# Mutating a nanobody against HapK

The target was the REDY-like protein HapK from Pseudomonadota: MTTVIVLFNLKPGVSVADYERFARETDLPIVNKLPSVNHFEVLRSTGLLGGGNAPFQYIEILRLKSLEALGNDVSSDTMKRVAAEFRKLADNPQFILTESVGAQQ

The starting nanobody, numbered sequentially rather than by an antibody scheme, was: QVQLQESGGGLVQPGGSLRLSCAASGSDIRSNLVGWYRQAPGKQREPVAISLNGRYIYYAEPVKGRFTISRDNAQNKVYLQMNSLKPEDTAVYYCWLLRQTTFESSWGQGTQVTVSS

In silico complex, binder last:
């Protein structure tokens, strides 16, 4: 099972309120309904455990049912618009493909 | 801007072979998901074969053992070798690239493959 981890900060001038409205109203509902997606979360960093700022403001977790189905899902007109809006808000996001090390599921 | 150009389609008899080629520009295929999808008339586009930097390859069940995806990283090209072709393989074949740095999908214009006697 492939999990995509997305790490990013907001672009300069983008407010937390604007990004989080997009996340709650657009990104989360639409992406969670995609056939290739098991689960999609957006996490706001609240700081390092010992204090201080986390290296990324936001972490997204995208758990995929199948990687091969992703091509059609991300190519729809709807997802093109969602992705385009995300790119206006997120500063150079890092998309990391991962697999579980210890879980047999 | 990523550009993908397919070639190698055509008309072929059942049991024949074709080799599709996809030339990519604007992005290095080495670090991205690349693959082939196909769409028959009146049907949804479906994945055929996907490659990720040599770590794993997807093949649709109907094509396993008959089709082989490969890459030429130096020339920035992706290939699909199609053997033992059947009429049900008739479709437009699209080259696909997902750029991992932006999660953006790019498609070629497609190349027609027709398998008929």
């Amino acid at each position: 099972m492939t999990t995509v981890i997305v790490l990013f900060n907001l672009k300069p001038g983008v407010s937390v309120a604007d990004y989080e409205r997009f996340a709650r109203e657009t990104d989360l509902p639409i992406v969670n309904k995609l056939p290739s997606v098991n689960h999609f979360e957006v996490l706001r960093s609240t700081g390092l455990l010992g204090g201080g700022n986390a290296p990324f403001q936001y972490i997204e977790i995208l758990r995929l049912k199948s990687l091969e189905a992703l091509g059609n899902d991300v190519s729809s007109d709807t997802m093109k618009r969602v992705a385009a809006e995300f790119r206006k808000l997120a500063d150079n996001p890092q998309f990391i493909l991962t697999e579980s090390v210890g879980a047999q599921q | 801007q990523v550009q993908l150009q397919e070639s190698g389609g055509g008309l072929v008899q059942p049991g024949g072979s074709l080799r599709l080629s996809c030339a990519a520009s604007g992005s290095d295929i080495r670090s991205n998901l690349v693959g082939w999808y196909r769409q028959a008339p009146g049907k949804q586009r479906e994945p055929v074969a996907i490659s990720l930097n040599g770590r794993y390859i997807y093949y649709a069940e109907p094509v396993k053992g008959r089709f082989t995806i490969s890459r030429d990283n130096a020339q920035n090209k992706v290939y699909l070798q199609m053997n033992s072709l059947k009429p049900e393989d008739t479709a437009v074949y699209y080259c696909w690239l997902l750029r991992q740095t932006t999660f953006e999908s790019s498609w070629g214009q497609g190349t027609q493959v027709t398998v008929s006697s």

All structures and changes in binding described here were computed, and none was checked by experiment.

## CDR3 and the target's helices

Taken on its own, E104W was predicted to be binding-neutral. The binder's Glu104 only grazed target Arg87, whereas tryptophan lay against target Lys80, Ala83 and Arg87. The extra contact brought no evident benefit, and the starting design remained the incumbent.

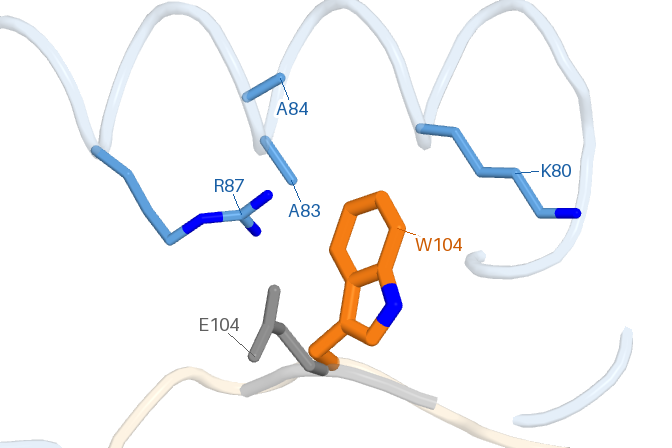
E104W beside target Lys80, Ala83, Ala84 and Arg87, with the old side chain gray, the new one orange and target residues blue. The close-ups each come from a single predicted structure, whose polar contacts are dashed; only those that persist from model to model count as bonds in the text.

With W96Q, Q100M and T101D made together, binding was expected to be far poorer. In the incumbent, Trp96 rested on target Gly71, Gln100 met target Leu97, and Thr101 brushed target Pro93 and Phe95. The mutant could not be placed reliably on HapK. Losing a flat ring over glycine's exposed backbone may have mattered, but no mutation could be singled out.

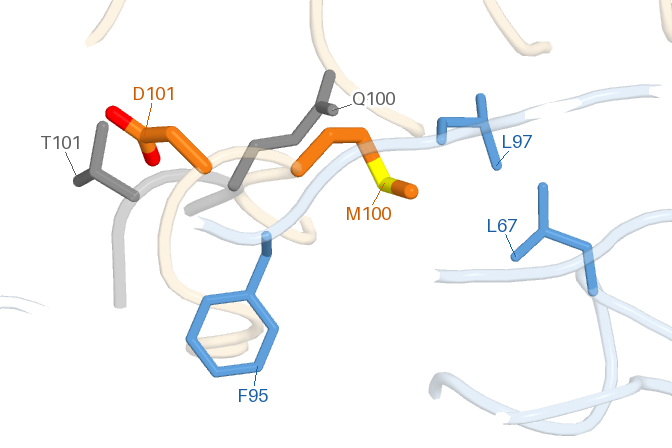
Q100M and T101D, with target Leu67, Phe95 and Leu97.

The S105A mutant seemed, by prediction, to bind about as strongly as the incumbent. Serine skimmed target Gly71, Val74 and Ser75, and alanine still skimmed the latter two, so the hydroxyl apparently contributed little.

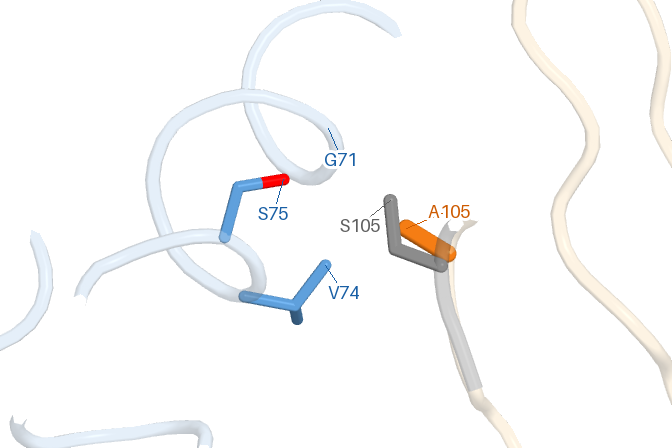
S105A near target Gly71, Val74 and Ser75.

By itself, S105G was predicted to favor binding, and this mutant became the incumbent. Glycine lightly touched target Val74, Ser75 and Lys80. The binder's Trp96 gained a hydrogen bond to target Ser75, while its Tyr37 stopped packing against target Asn72. Since alanine had made no difference, removing the whole side chain or freeing the backbone may have let CDR3 settle against the helix.

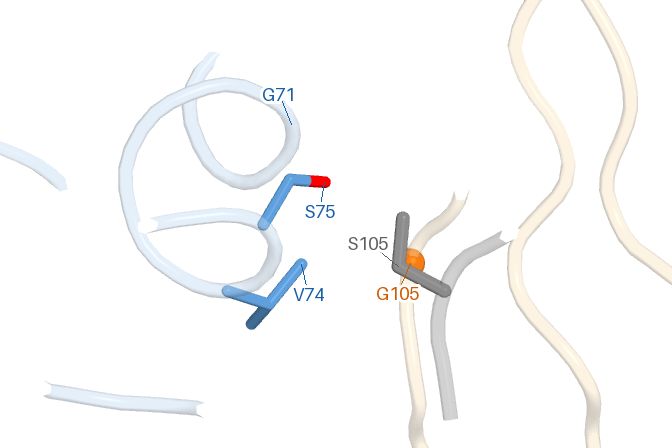
S105G near target Gly71, Val74 and Ser75.

## The CDRs around target Leu67, Glu68 and Leu97

With Y58N, predicted binding was poorer. Both tyrosine and asparagine at this CDR2 position lay against target Glu68, so the contacts did not explain the loss, though a broad ring might cover glutamate's methylene groups better than a short amide.

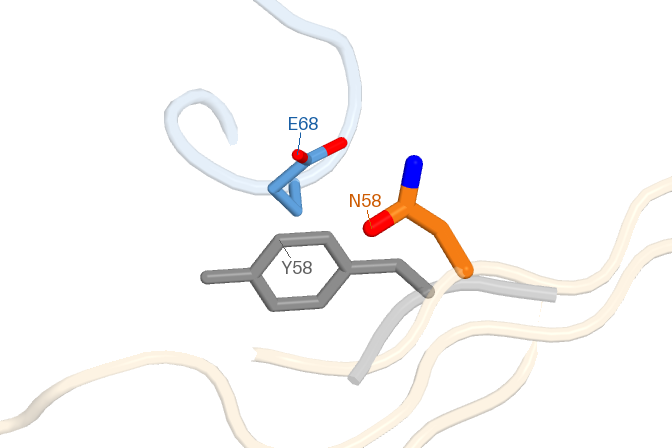
Y58N beside target Glu68.

The mutant combining R30S, T101S and G105E was modelled as binding far less strongly than the incumbent. The binder's Arg30 had made no lasting contact, and Thr101 and Gly105 only light ones, yet no dependable binding arrangement emerged. Crowding by glutamate near target Val74 and Ser75 was a plausible cause, although G105E was not tested alone.

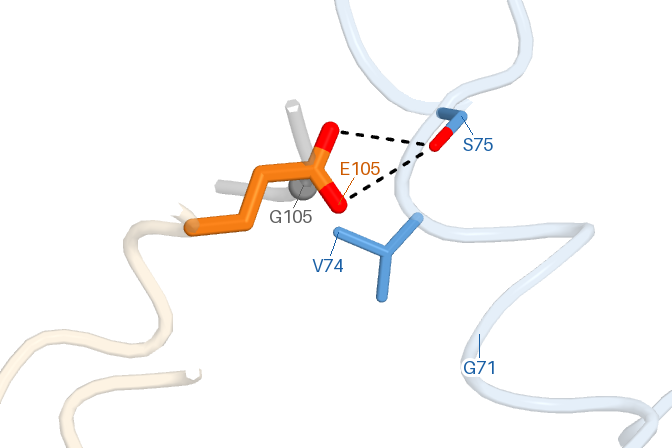
G105E near target Gly71, Val74 and Ser75.

On its own, Q100L appeared in the calculations to disfavor binding. In this incumbent, glutamine merely brushed target Phe95. Leucine packed against target Leu97, a reasonable hydrophobic pairing, but the hydrogen bond from binder Trp96 to target Ser75 disappeared, which may have outweighed it.

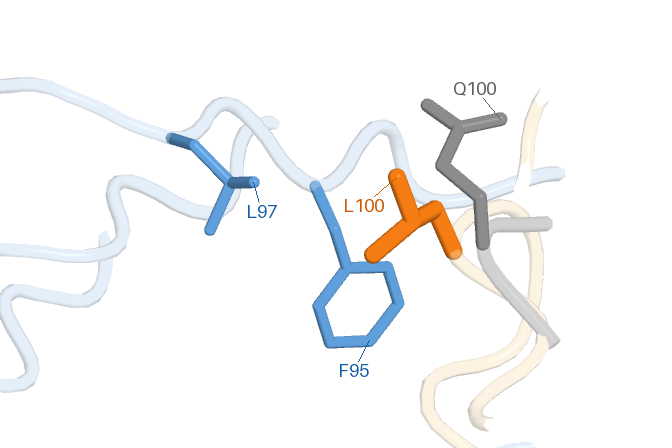
Q100L beside target Phe95 and Leu97.

When L52A, G54E and G105S were combined, binding was expected to be poorer. The binder's Leu52 had grazed target Leu97, alanine grazed both that residue and target Leu67, and position 54 had no stable partner either way. The restored Ser105 hydrogen-bonded to target Ser75 while binder Trp96 lost its bond there, suggesting competition. Binder Tyr37 and Phe103 also lost their packing against target Gly71 and Val4, respectively. The loss could not be apportioned among the mutations.

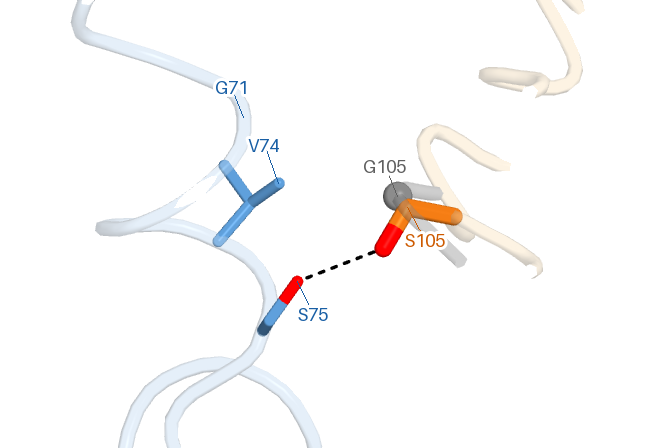
G105S near target Gly71, Val74 and Ser75.

The L33A mutant was predicted to bind more strongly than the incumbent and replaced it, carrying S105G along. Leu33 in CDR1 had rested against target Leu67, whereas alanine made no persistent contact. Binder Leu52 now packed against that leucine in place of binder Tyr56, and binder Leu98 met target Val74. Trimming the side chain perhaps allowed its neighbours to seat better.

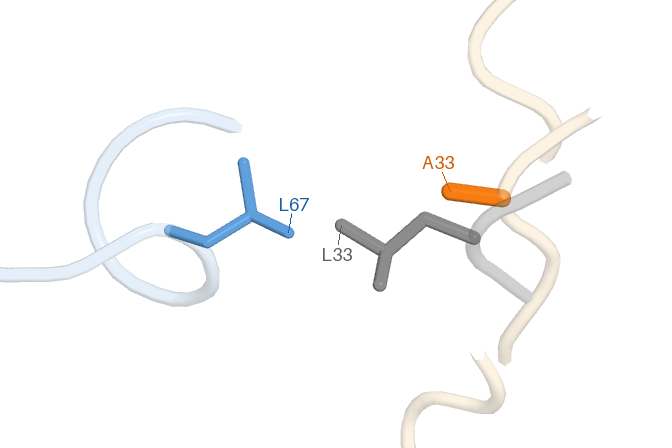
L33A beside target Leu67.

Taken together, L52M, Y58F and T102L were computed to disfavor binding strongly. Methionine kept leucine's contact with target Leu67 but lost target Leu97. Phenylalanine still met target Glu68, the new Leu102 met target Arg87 as threonine had, and binder Trp107 gained a hydrogen bond to target Ser75. These modest shifts did not account for so large a decline.

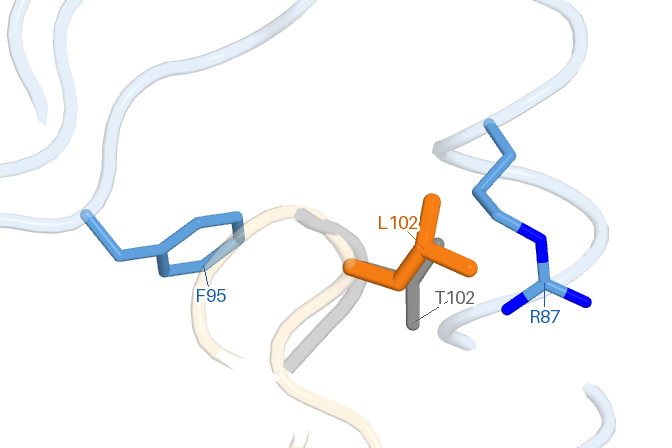
T102L with target Arg87 and Phe95.

## The CDR1 and CDR2 periphery

With G54P, predicted binding was far poorer. Neither residue engaged the target consistently, and the only contact change was a new hydrogen bond from binder Tyr37 to the backbone of target Gly71. Proline restricts the backbone, so it may have strained CDR2 in this particular sequence.

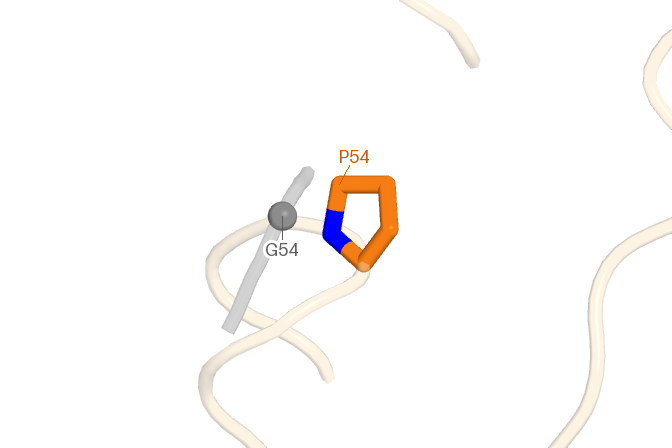
G54P, with the old binder laid onto the new pose and no target residue near enough to draw.

The I29V mutant seemed, in the model, to bind less strongly than the incumbent. Neither side chain held a target contact, leaving the result unexplained, although the missing methyl group might have helped support CDR1 from within.

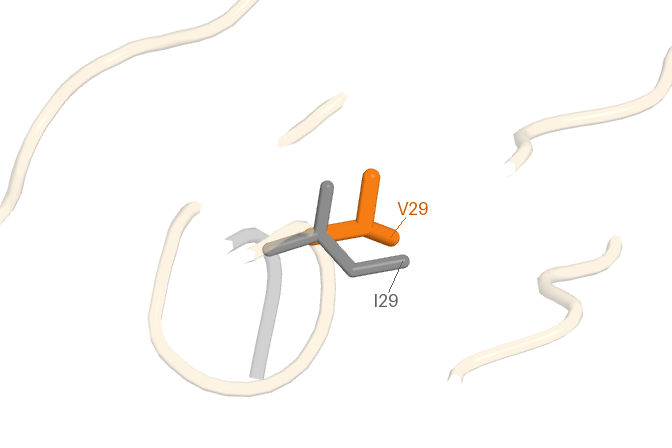
I29V, with no target residue close enough to show.

## The edges near target Arg87 and Glu68

Taken alone, E104V was predicted to be binding-neutral. In this incumbent Glu104 formed a salt bridge with target Arg87, which valine exchanged for packing against target Lys80. Binder Gly105 gained a backbone-to-backbone hydrogen bond with target Val74, while binder Phe103 lost target Leu62. The gains and losses may have cancelled.

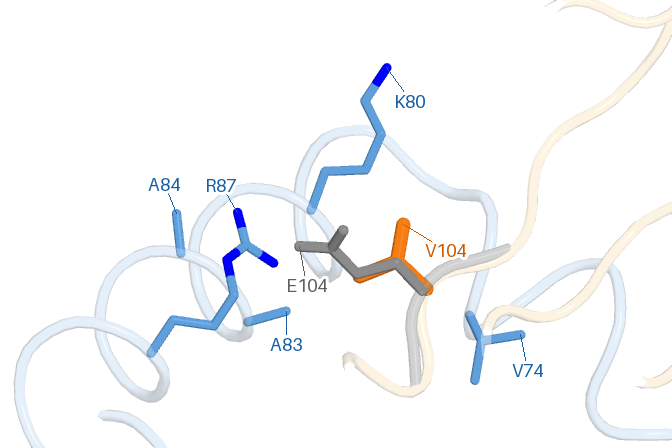
E104V among target Val74, Lys80, Ala83, Ala84 and Arg87.

With Y56S, binding was expected to be comparable. Tyrosine was by now only brushing target Glu68, and serine made no lasting contact. Binder Leu52 also came away from target Leu67 at no apparent cost. The incumbent kept its tyrosine.

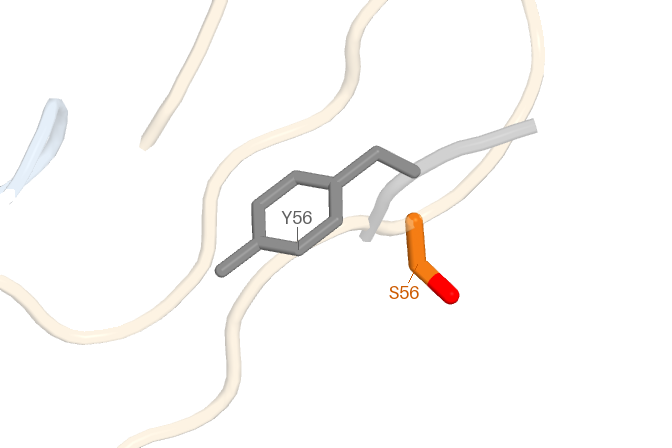
Y56S, with the old binder superposed on the new pose and no target residue within drawing range.

The T101S mutant was modelled as binding about as strongly as the incumbent. Both side chains just reached target Pro93 and Phe95, so threonine's methyl group seemed dispensable.

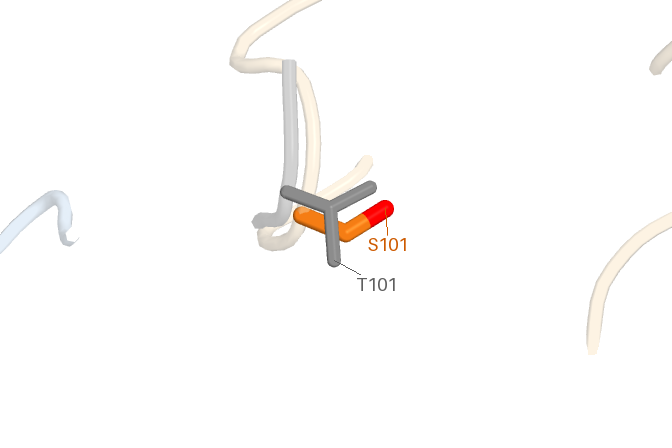
T101S, with no target residue near enough to draw.

By itself, T102E was predicted to disfavor binding strongly. Glutamate lay against target Arg87, as threonine had, without forming a salt bridge, and binder Glu104 gained packing against target Lys80. The contacts offered no clear cause. A longer, charged side chain so near binder Glu104 may have been hard to accommodate.

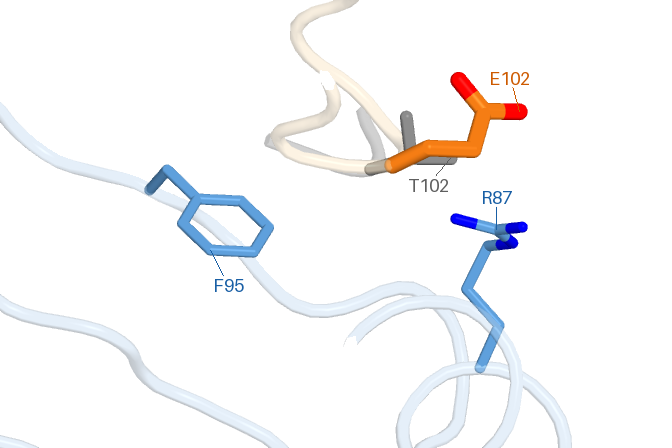
T102E with target Arg87 and Phe95.

## The CDR2 face and neighbouring CDR1

With I50Y, computed binding was far poorer. Isoleucine had simply packed against target Glu68. Tyrosine met both target Leu67 and Glu68 and hydrogen-bonded to the glutamate's backbone and side chain. Its bulk may have compromised the overall fit, though these richer contacts did not show how.

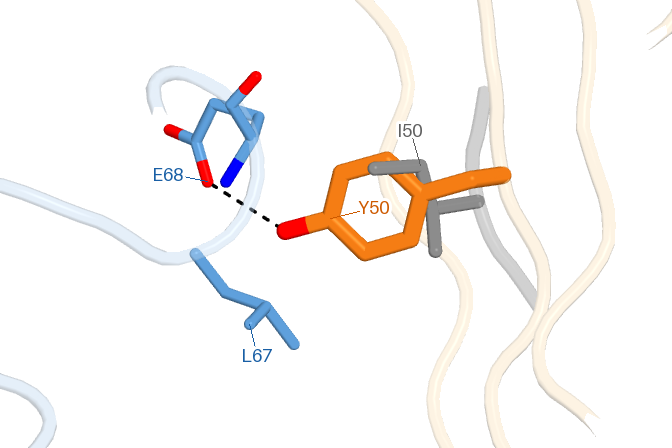
I50Y beside target Leu67 and Glu68.

The mutant carrying N32D, L52G and G54P was predicted to bind more strongly than the incumbent and took its place. Binder positions 32 and 54 had no persistent partners before or after, and Gly52 gave up leucine's packing against target Leu67 and Leu97. Binder Tyr56 took over both leucines and hydrogen-bonded to the backbone of target Leu67. Glycine may have cleared room for the ring and helped the loop accept a proline that had been so damaging alone, but the credit belonged to the combination.

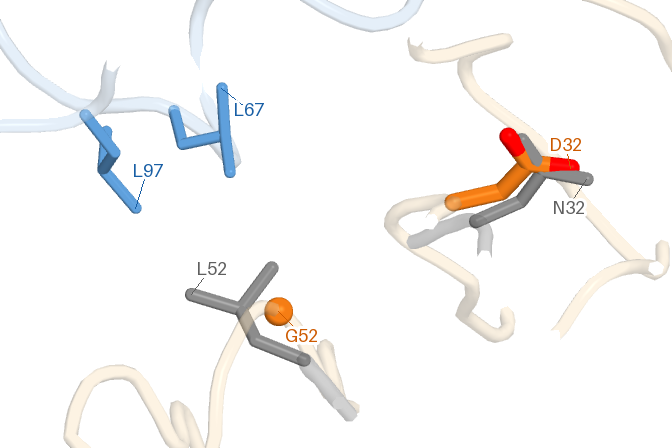
L52G and N32D, with target Leu67 and Leu97.

On its own, R30S appeared binding-neutral in the prediction and was not kept. Neither arginine nor serine engaged HapK steadily. With T101S also neutral alone, suspicion for the earlier R30S, T101S and G105E result fell more heavily on G105E, although the backgrounds differed.

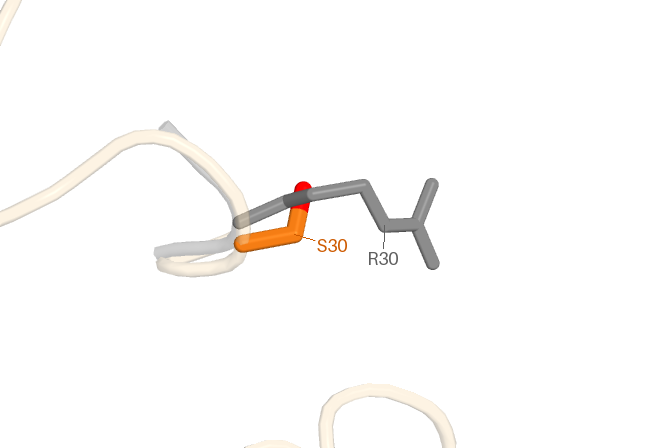
R30S, with no target residue close enough to show.

## The whole interface

The best design carried N32D, L33A, L52G, G54P and S105G, and was predicted to bind far better than the start, with a confidently modelled interface.

Its sequence was: QVQLQESGGGLVQPGGSLRLSCAASGSDIRSDAVGWYRQAPGKQREPVAISGNPRYIYYAEPVKGRFTISRDNAQNKVYLQMNSLKPEDTAVYYCWLLRQTTFEGSWGQGTQVTVSS

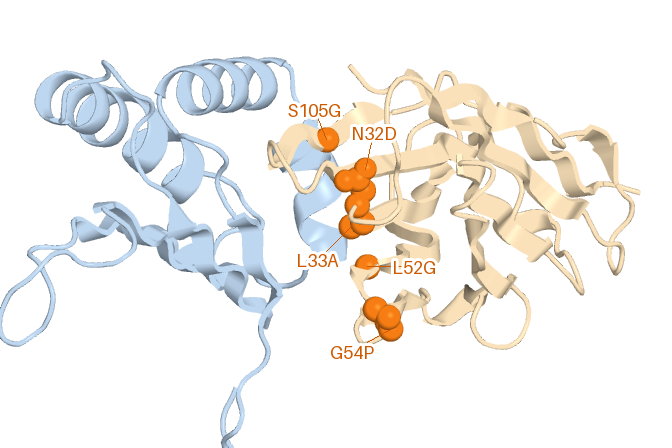
The final complex, with the target pale blue, the binder pale orange and side chains that differ from the start as orange spheres.

The predictions favored aromatic and hydrophobic cover over the target's helical stretch from Leu67 to Ser75. Binder Tyr37, Trp96 and Trp107 surrounded target Gly71, binder Leu98 met target Val74, and binder Phe103 nestled among target Leu62, Leu70, Val74 and Phe95. Binder Pro47, Ile50 and Tyr58 flanked target Glu68. Hydrogen bonds ran from binder Tyr37, Arg45, Trp96 and Gln100 to target Glu68, Asn72, Ser75 and Phe95, respectively. Many of these binder positions were never mutated alone, so their importance rested on the modelled structure.

Elsewhere in the binder, the predictions favored making room, with glycine at 105, alanine at 33, and Gly52 together with Asp32 and Pro54, a setting in which Tyr56 reached target Thr2, Leu67, Glu68 and Leu97. Binder positions 30, 101 and 104 tolerated the single substitutions tried. The predictions favored keeping isoleucine at 29 and 50, an aromatic ring at 58, polar glutamine at 100 and compact threonine at 102, and avoiding tyrosine at 50, glutamate at 102 and probably at 105, and proline at 54 without its companion mutations.